# Substitutions in a minibinder against phosphoglycolate phosphatase

Our target was phosphoglycolate phosphatase from Eubacteriaceae.

Target sequence: MAIELVIFDLDGTLIASLEGIQYSMNKILNEHSLPLHSLEEYRLFVGKGLKNLVFESLPENKRSDEDIDYFYKIMMETYDANYDKYMRLYDGVAELLDYLVDNDYKIAVNTNKNHYITQKIAKAYLNDWPFTTIIGSDFGFEKKPDPAAAIHIARQAGVDLKRCLYVGDTGVDIQTAQNAGMTPVSVTWGFRKKQELEPFNPPYWIDKPSELINVIKSLDH

Starting minibinder: HLTLEEMIDLFAEALEELEELIEELEDDLTESEVRKFKTELDEHQFMLDFFQKAKEEGKSRPEEDKEIIDSFIEAVDVIMERIREQAEENRKKQ

A model of the two together, with the target as the first chain:
């Protein structure tokens, strides 16, 4: 069936954000004399939402509900002040988005990143393209891999689920697409290595953004 | 044409309506569903407080913040629709 909507994950798919996340969270940890984490550790913490990243970043004796709420508030403020440090679109993403818009494909974002921060990043980095919907985790739906937000995005766009591609860099994204009845496309340039994604049996792999165009054309039959 | 303060007030009003709807339909929802929707209410209340604090501290970005608040008001409408749909679905199972 012809594709009409492409839904993207944000971090690790459109935006190279890992160093920025590490910068903000390690700044907070350092200011509170708590153990810092490597970039590789943050790579594993990302994908289940900002509150979960805060939880995983904290030592076990700092993981009460009150601790999580406290550090989450500070992380919201710190990340809001510093979200544009060490962030960029991945190479080829802008050209892909240009192609999609020029050829009348609808584009959207579905991320487990906090909705407020997602909107800030979208204004700073994605404002040149007419995304139909950009939704973070606390918009009003269950987090991925629950498909509710993805299904809502398709409804808002007036597009059948089988005409949607779901492009992401993690197993959560593959599961979200499968749960929504959409076609997953797995990128290899993000936060998860190909070997980490193979158990999810993704039907399509792309090594650079322009290869999505080939996938779209292969499905137009 | 709304000011940032007026947008914050609209968001607060939307959250009051959401809270009232949860209470109104509580008997048509499971305990798990009520807890879920109350969590969603609390998450949005956190964001309202965040915008109010930023304004009080002179850290607001009014035009940008108004756009984001508008998206949260839309989110509250989505949550309210989901509550009504779930309550109706549960009544039909009677």
């Amino acid at each position: 069936m012809a594709i009409e909507l492409v839904i993207f994950d944000l971090d690790g798919t459109l935006i190279a954000s890992l160093e920025g996340i590490q910068y903000s969270m390690n700044k907070i940890l350092n200011e509170h004399s708590l153990p810092l984490h490597s970039l590789e550790e943050y790579r594993l913490f990302v994908g289940k939402g900002l509150k979960n990243l805060v939880f995983e970043s904290l030592p076990e004796n700092k993981r009460s509900d009150e601790d999580i709420d406290y550090f989450y508030k500070i992380m919201m403020e710190t990340y809001d002040a510093n979200y544009d440090k060490y962030m960029r679109l991945y190479d080829g993403v802008a050209e892909l988005l240009d192609y999609l818009v020029d050829n009348d494909y609808k584009i959207a974002v579905n991320t487990n990143k906090n909705h407020y921060i997602t909107q800030k990043i979208a204004k700073a980095y994605l404002n040149d393209w007419p995304f139909t919907t950009i939704i973070g985790s606390d918009f009003g739906f269950e987090k991925k891999p629950d498909p509710a937000a993805a299904i809502h995005i398709a409804r808002q766009a007036g597009v059948d689920l089988k005409r949607c591609l779901y492009v992401g860099d993690t197993g959560v994204d593959i599961q979200t697409a499968q749960n929504a009845g959409m076609t997953p496309v797995s990128v290899t340039w993000g936060f998860r290595k190909k070997q980490e994604l193979e158990p999810f049996n993704p039907p399509y792999w792309i090594d650079k953004p322009s290869e999505l165009i080939n996938v779209i054309k292969s499905l137009d039959h | 044409h709304l000011t940032l303060e007026e947008m914050i007030d609209l968001f607060a009003e939307a959250l009051e309506e959401l809270e009232e709807l949860i209470e109104e339909l509580e008997d048509d929802l499971t305990e798990s569903e009520v807890r879920k929707f109350k969590t969603e209410l609390d998450e949005h209340q956190f964001m309202l407080d965040f915008f109010q604090k930023a304004k009080e501290e002179g850290k607001s970005r009014p035009e940008e913040d108004k756009e984001i608040i508008d998206s949260f008001i839309e989110a509250v409408d989505v949550i309210m629709e989901r509550i009504r749909e779930q309550a109706e679905e549960n009544r039909k199972k009677q």

Every structure and binding effect here came from computation rather than measurement.

## K36R, H44N and R61D

We began with three binder substitutions together. K36 grazed target E142, H44 hydrogen-bonded to the backbone of target F139, and R61, in a loop, paired with target D80 near the like charge of K120.

The predicted binding call was a loss, so the starting design stayed as the parent sequence, our best so far. R36 still grazed E142, while N44 and D61 made no lasting contact. Losing the hydrogen bond or the salt bridge may have been responsible.

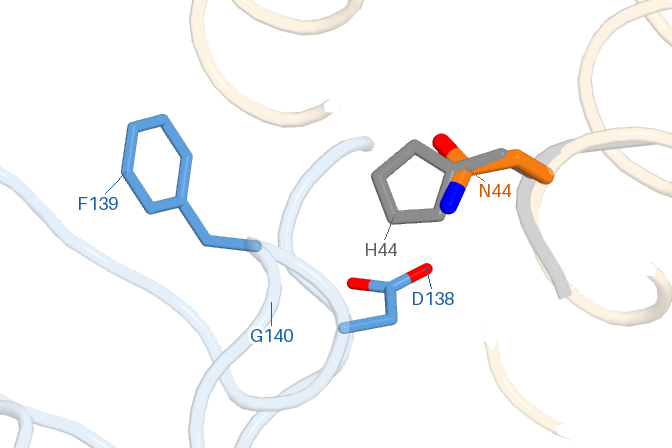
H44N beside target D138, F139 and G140, with the old side chain gray, the new one orange and target residues blue. The close-ups each come from a single predicted structure, whose polar contacts are dashed; the text follows the consensus of the predictions, so the two can differ.

## E64K

In binder helix 3, E64 lay against target K120 and formed a salt bridge with it. Under E64K, modelled binding was worse. The lysine made no stable contact, and binder I68 also lost its hold on K120, plausibly because repulsion had replaced attraction.

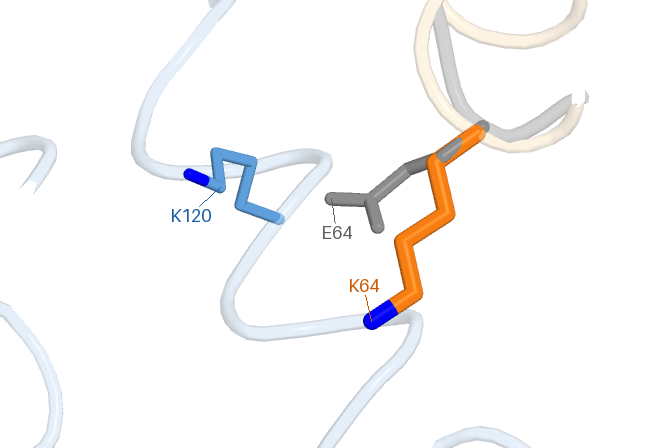
E64K beside target K120.

## E40K

This step reversed a charge in binder helix 2, where E40 sat near another acid, target E142. From what the model said, E40K likely enhanced binding, and it entered the parent sequence. K40 rested on target G140 and F141 and formed a salt bridge with E142. Either the new contacts or relief from repulsion could have explained the gain.

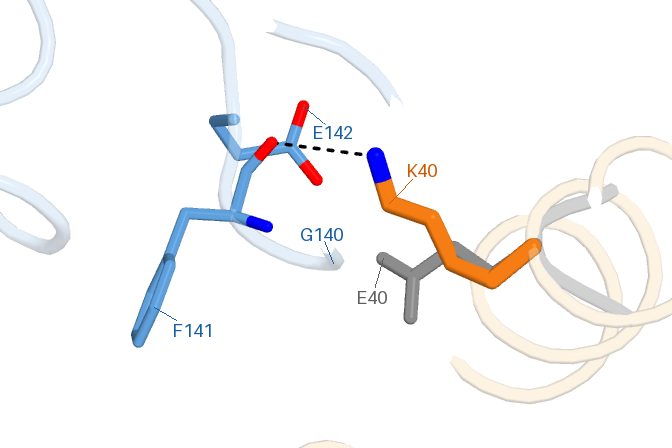
E40K with target G140, F141 and E142.

## E74Q

Binder E74, in helix 3, only brushed target F139. Built into the parent sequence, E74Q roughly preserved predicted binding and was not kept. Glutamine brushed F139 too, suggesting that the charge mattered little here.

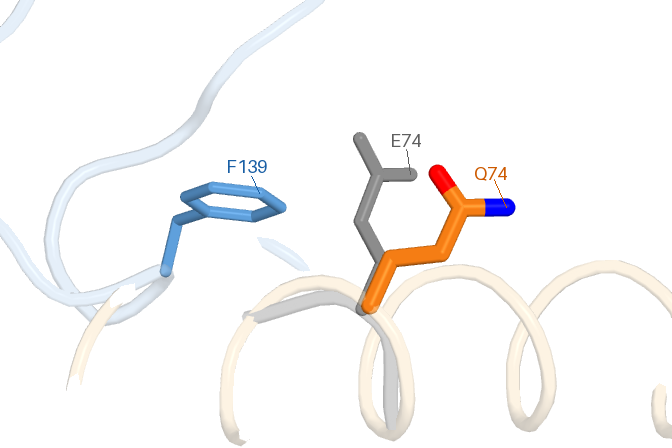
E74Q beside target F139.

## H44Y, F46L and M47L

Along binder helix 2, H44 bonded to the target's F139 backbone, F46 packed against target Y72, K73 and M76, and M47 against target M76 and Y116.

The computed call for this trio was a large loss. Y44 bonded to the backbones of both D138 and F139, but L46 lost steady contact and L47 only skimmed Y116. Binder F50 also let go of M76, and binder K40 of G140 and E142. The leucines probably could not fill this hydrophobic patch, although the bulkier tyrosine may have shared the blame.

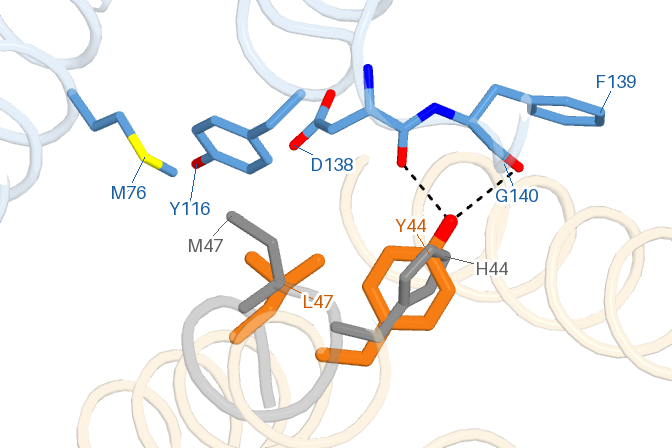
H44Y and M47L with target M76, Y116, D138, F139 and G140.

## E43Q

Binder E43, also in helix 2, made only glancing contact with target D138. Under E43Q, predicted binding was worse. Glutamine touched D138 just as lightly, so the contacts did not explain the result.

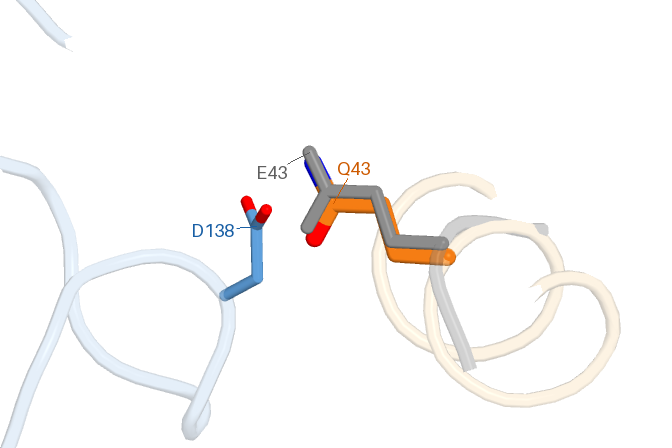
E43Q beside target D138.

## K40L, E43R and V78L

Here binder K40 engaged target G140, F141 and E142, and binder E43 grazed D138. In helix 3, binder V78 nestled against target F139, F141 and H152.

According to the model, these substitutions likely diminished binding. L40 retained only G140, and L78 lost F139. R43 gained a salt bridge with D138 but approached the positive target K143, while binder H44 gained a bond to the D138 backbone. The new polar contacts apparently did not offset the costs, which we could not assign to any one substitution.

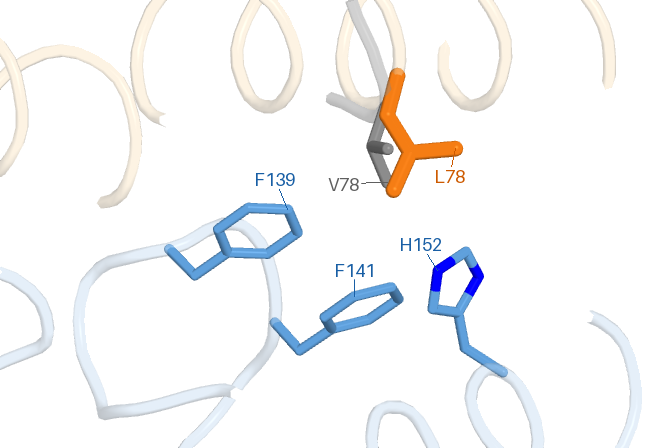
V78L with target F139, F141 and H152.

## E74K

This step returned to binder E74, at the fringe of target F139. Placed in the parent sequence, E74K left expected binding about the same and was not retained. Lysine had no persistent target contact. With negative, neutral and positive side chains faring alike, the position seemed indifferent to charge.

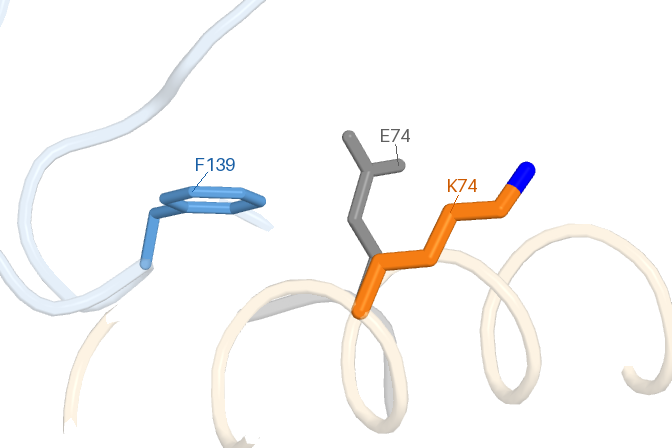
E74K beside target F139.

## F51Y

Binder F51, in helix 2, packed against target Y116, and F51Y added just a hydroxyl. The predicted call was a large loss. Y51 still packed against Y116, so the contacts alone offered no explanation. One possibility was that the hydroxyl was crowded, or buried without a partner.

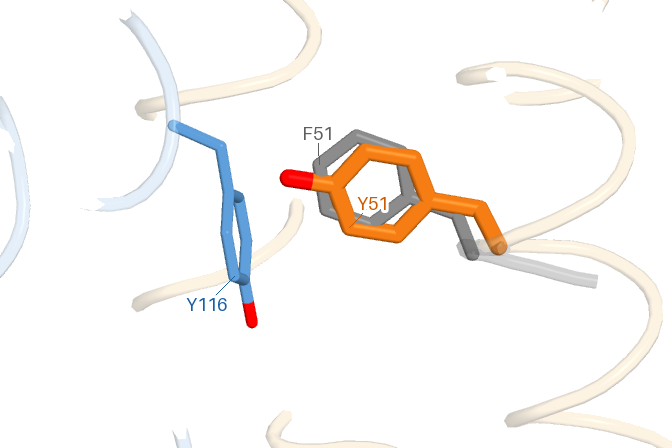
F51Y beside target Y116.

## K40I

Next, isoleucine replaced binder K40, which lay on target G140 and F141 and paired with E142. Under K40I, computed binding was essentially unaffected, and lysine stayed.

I40 touched only G140, while binder K36 and R82 formed salt bridges with E142. Those neighbours may have compensated, or the earlier gain may have come mostly from removing the glutamate.

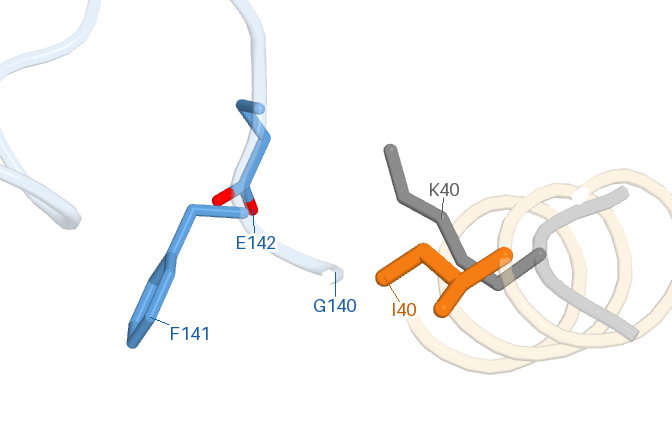
K40I with target G140, F141 and E142.

## K36R

Binder K36, in helix 2, scarcely reached target E142. From what the model said, K36R alone likely had no effect on binding, and it was not kept. Arginine's contact was equally slight, which pointed toward H44N or R61D as the source of the first step's loss.

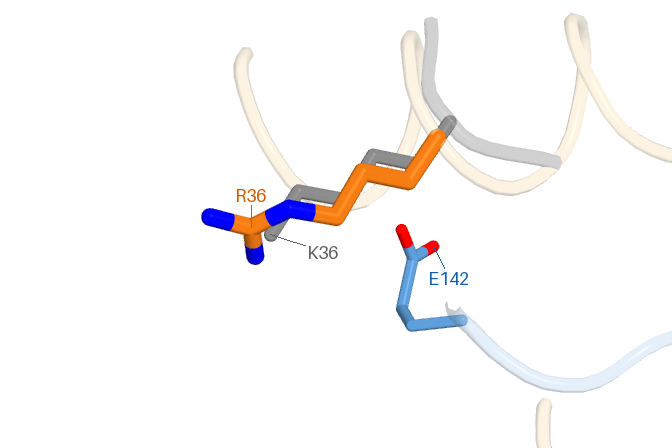
K36R beside target E142.

## K40R, K53E and R61D

In helix 2, binder K40 paired with target E142, and binder K53 with target E77. Binder R61 by now merely sat near the like charge of target K120.

Introduced together, these substitutions roughly preserved modelled binding, and the parent sequence stood. R40 kept G140 and the E142 bridge but lost F141, E53 paired with target K73 instead, and D61 had no steady partner. With both an acid and a base within reach, position 53 may have been able to use either charge.

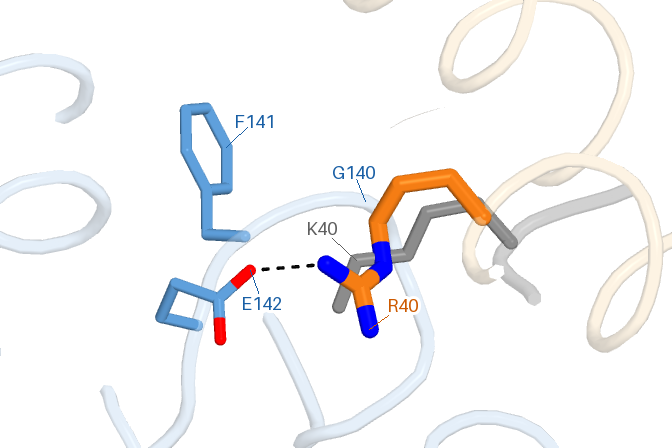
K40R with target G140, F141 and E142.

## V78E

Binder V78, you will recall, sat against the rings of target F139, F141 and H152. The predicted binding call for V78E was a large loss. Glutamate kept only a faint touch on H152. A charged group is costly to take out of water, and it probably suited this aromatic surface poorly.

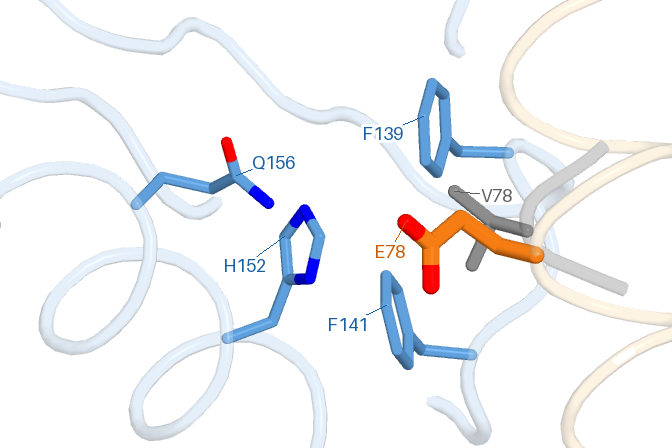
V78E with target F139, F141, H152 and Q156.

## F72Y

Binder F72, in helix 3, rested against target H115 and Y116. Under F72Y, predicted binding was better, and the substitution joined E40K in the parent sequence.

The tyrosine kept both contacts, reached target D138, and hydrogen-bonded to D138 and the Y116 backbone. This hydroxyl had found partners, which likely explained why it fared so differently from the one at position 51.

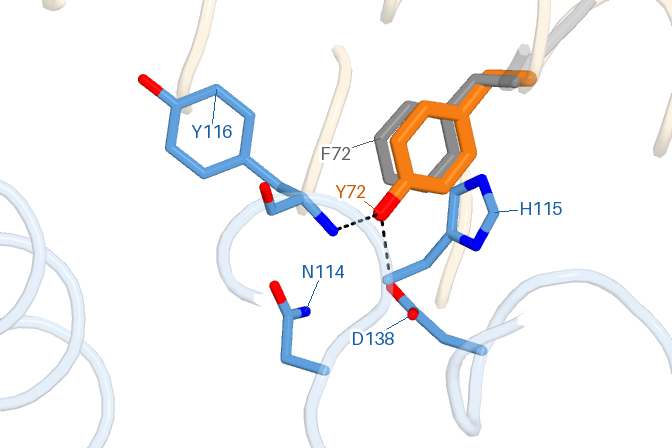
F72Y with target N114, H115, Y116 and D138.

## K40L

In the new parent sequence, binder K40 touched target G140 and paired with E142. The model suggested that K40L likely had little effect on binding, so lysine remained. L40 kept G140, and binder E43 gained a salt bridge with target K143. Again, a salt bridge from position 40 looked dispensable.

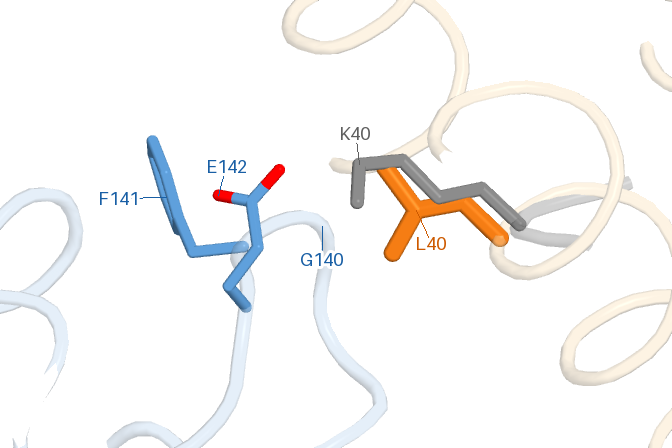
K40L with target G140, F141 and E142.

## K36R in the F72Y background

Binder K36 now packed against target E142. Added to this parent sequence, K36R left computed binding much as it was and was not adopted. Arginine kept the packing and added a salt bridge with E142. Perhaps that pair was too exposed to water to contribute much.

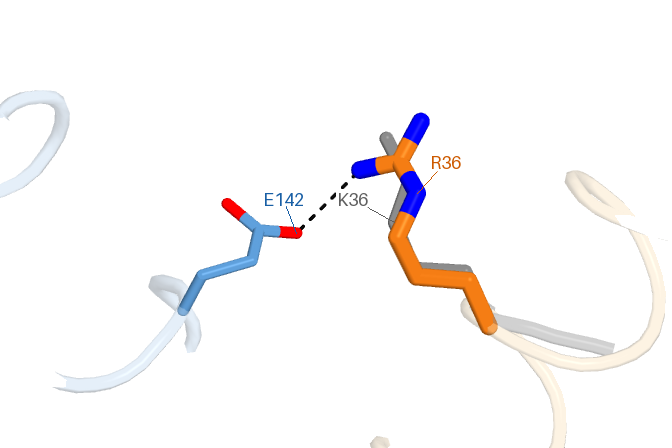
K36R beside target E142.

## A54K, E64Q and A75G

Binder A54, in helix 2, had no regular target contact. In helix 3, binder E64 packed and paired with target K120, and binder A75 lay on target F139.

The predicted call was a gain, and all three entered the parent sequence. K54 formed a salt bridge with target D80 and a hydrogen bond to Y116, despite nearing the positive K120. Q64 still lay against K120 without the bridge, and G75 only grazed F139 and G140. Binder E74 settled onto F139, while binder I68 left K120. The new bonds from K54 offered a plausible explanation, but no step separated the three substitutions.

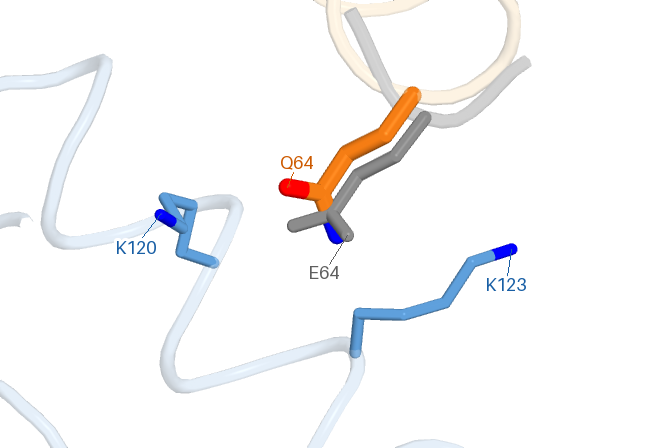
E64Q with target K120 and K123.

## D70A

Binder D70, in helix 3, made no sustained contact with the target. Under D70A, modelled binding was about the same, and aspartate stayed. Alanine made none either, which fit a position outside the interface, although binder R82 lost its packing against target F141.

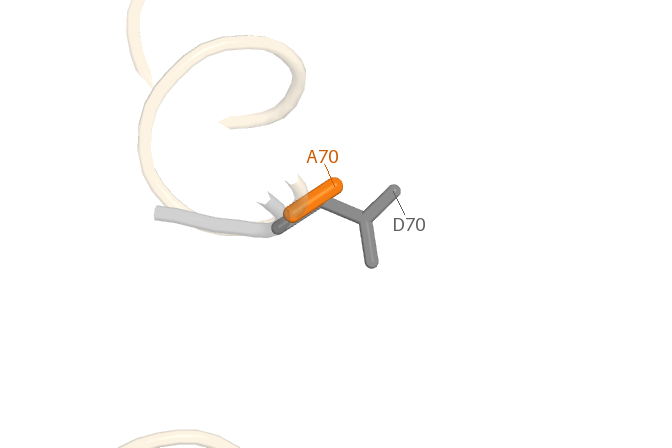
D70A, with no target residue near enough to draw.

## E40K, A54K, E64Q, F72Y and A75G together

The best design overall carried these five substitutions and was predicted to bind far better than the start, with a confidently modelled interface.

Final minibinder: HLTLEEMIDLFAEALEELEELIEELEDDLTESEVRKFKTKLDEHQFMLDFFQKKKEEGKSRPEQDKEIIDSYIEGVDVIMERIREQAEENRKKQ

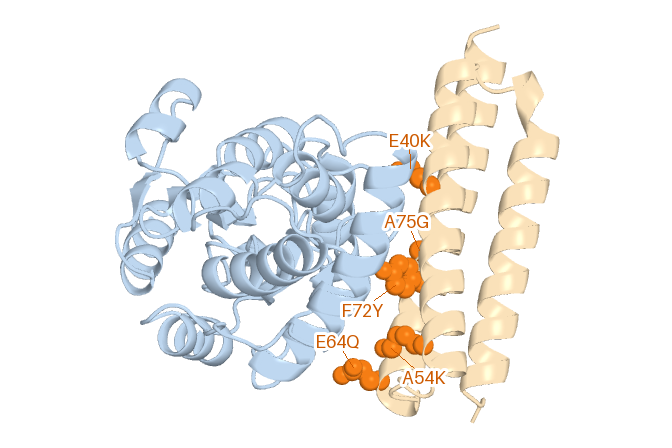
The whole final complex, with the target pale blue, the binder pale orange and side chains that differ from the start as orange spheres.

So what did this target want? The predictions favored a hydrophobic core, with binder F46, M47, F50, F51 and I68 covering the patch around target M76 and Y116. They also favored a compact nonpolar residue, valine, at binder position 78 against target F139 and F141.

Polar groups were favored where they had partners: binder Y72 with target D138 and the Y116 backbone, and binder H44 with the D138 and F139 backbones. Around these, binder K40, K53, K54 and E67 paired with target E142, E77, D80 and K123, respectively. Position 40 accepted positive or aliphatic side chains, and positions 36, 70 and 74 tolerated what was tried.

The predictions argued against glutamate at binder position 40 or 78, tyrosine at 51, lysine at 64 and glutamine at 43, and against combinations that stripped the packing from 46 and 47. An extra salt bridge alone did not guarantee better predicted binding.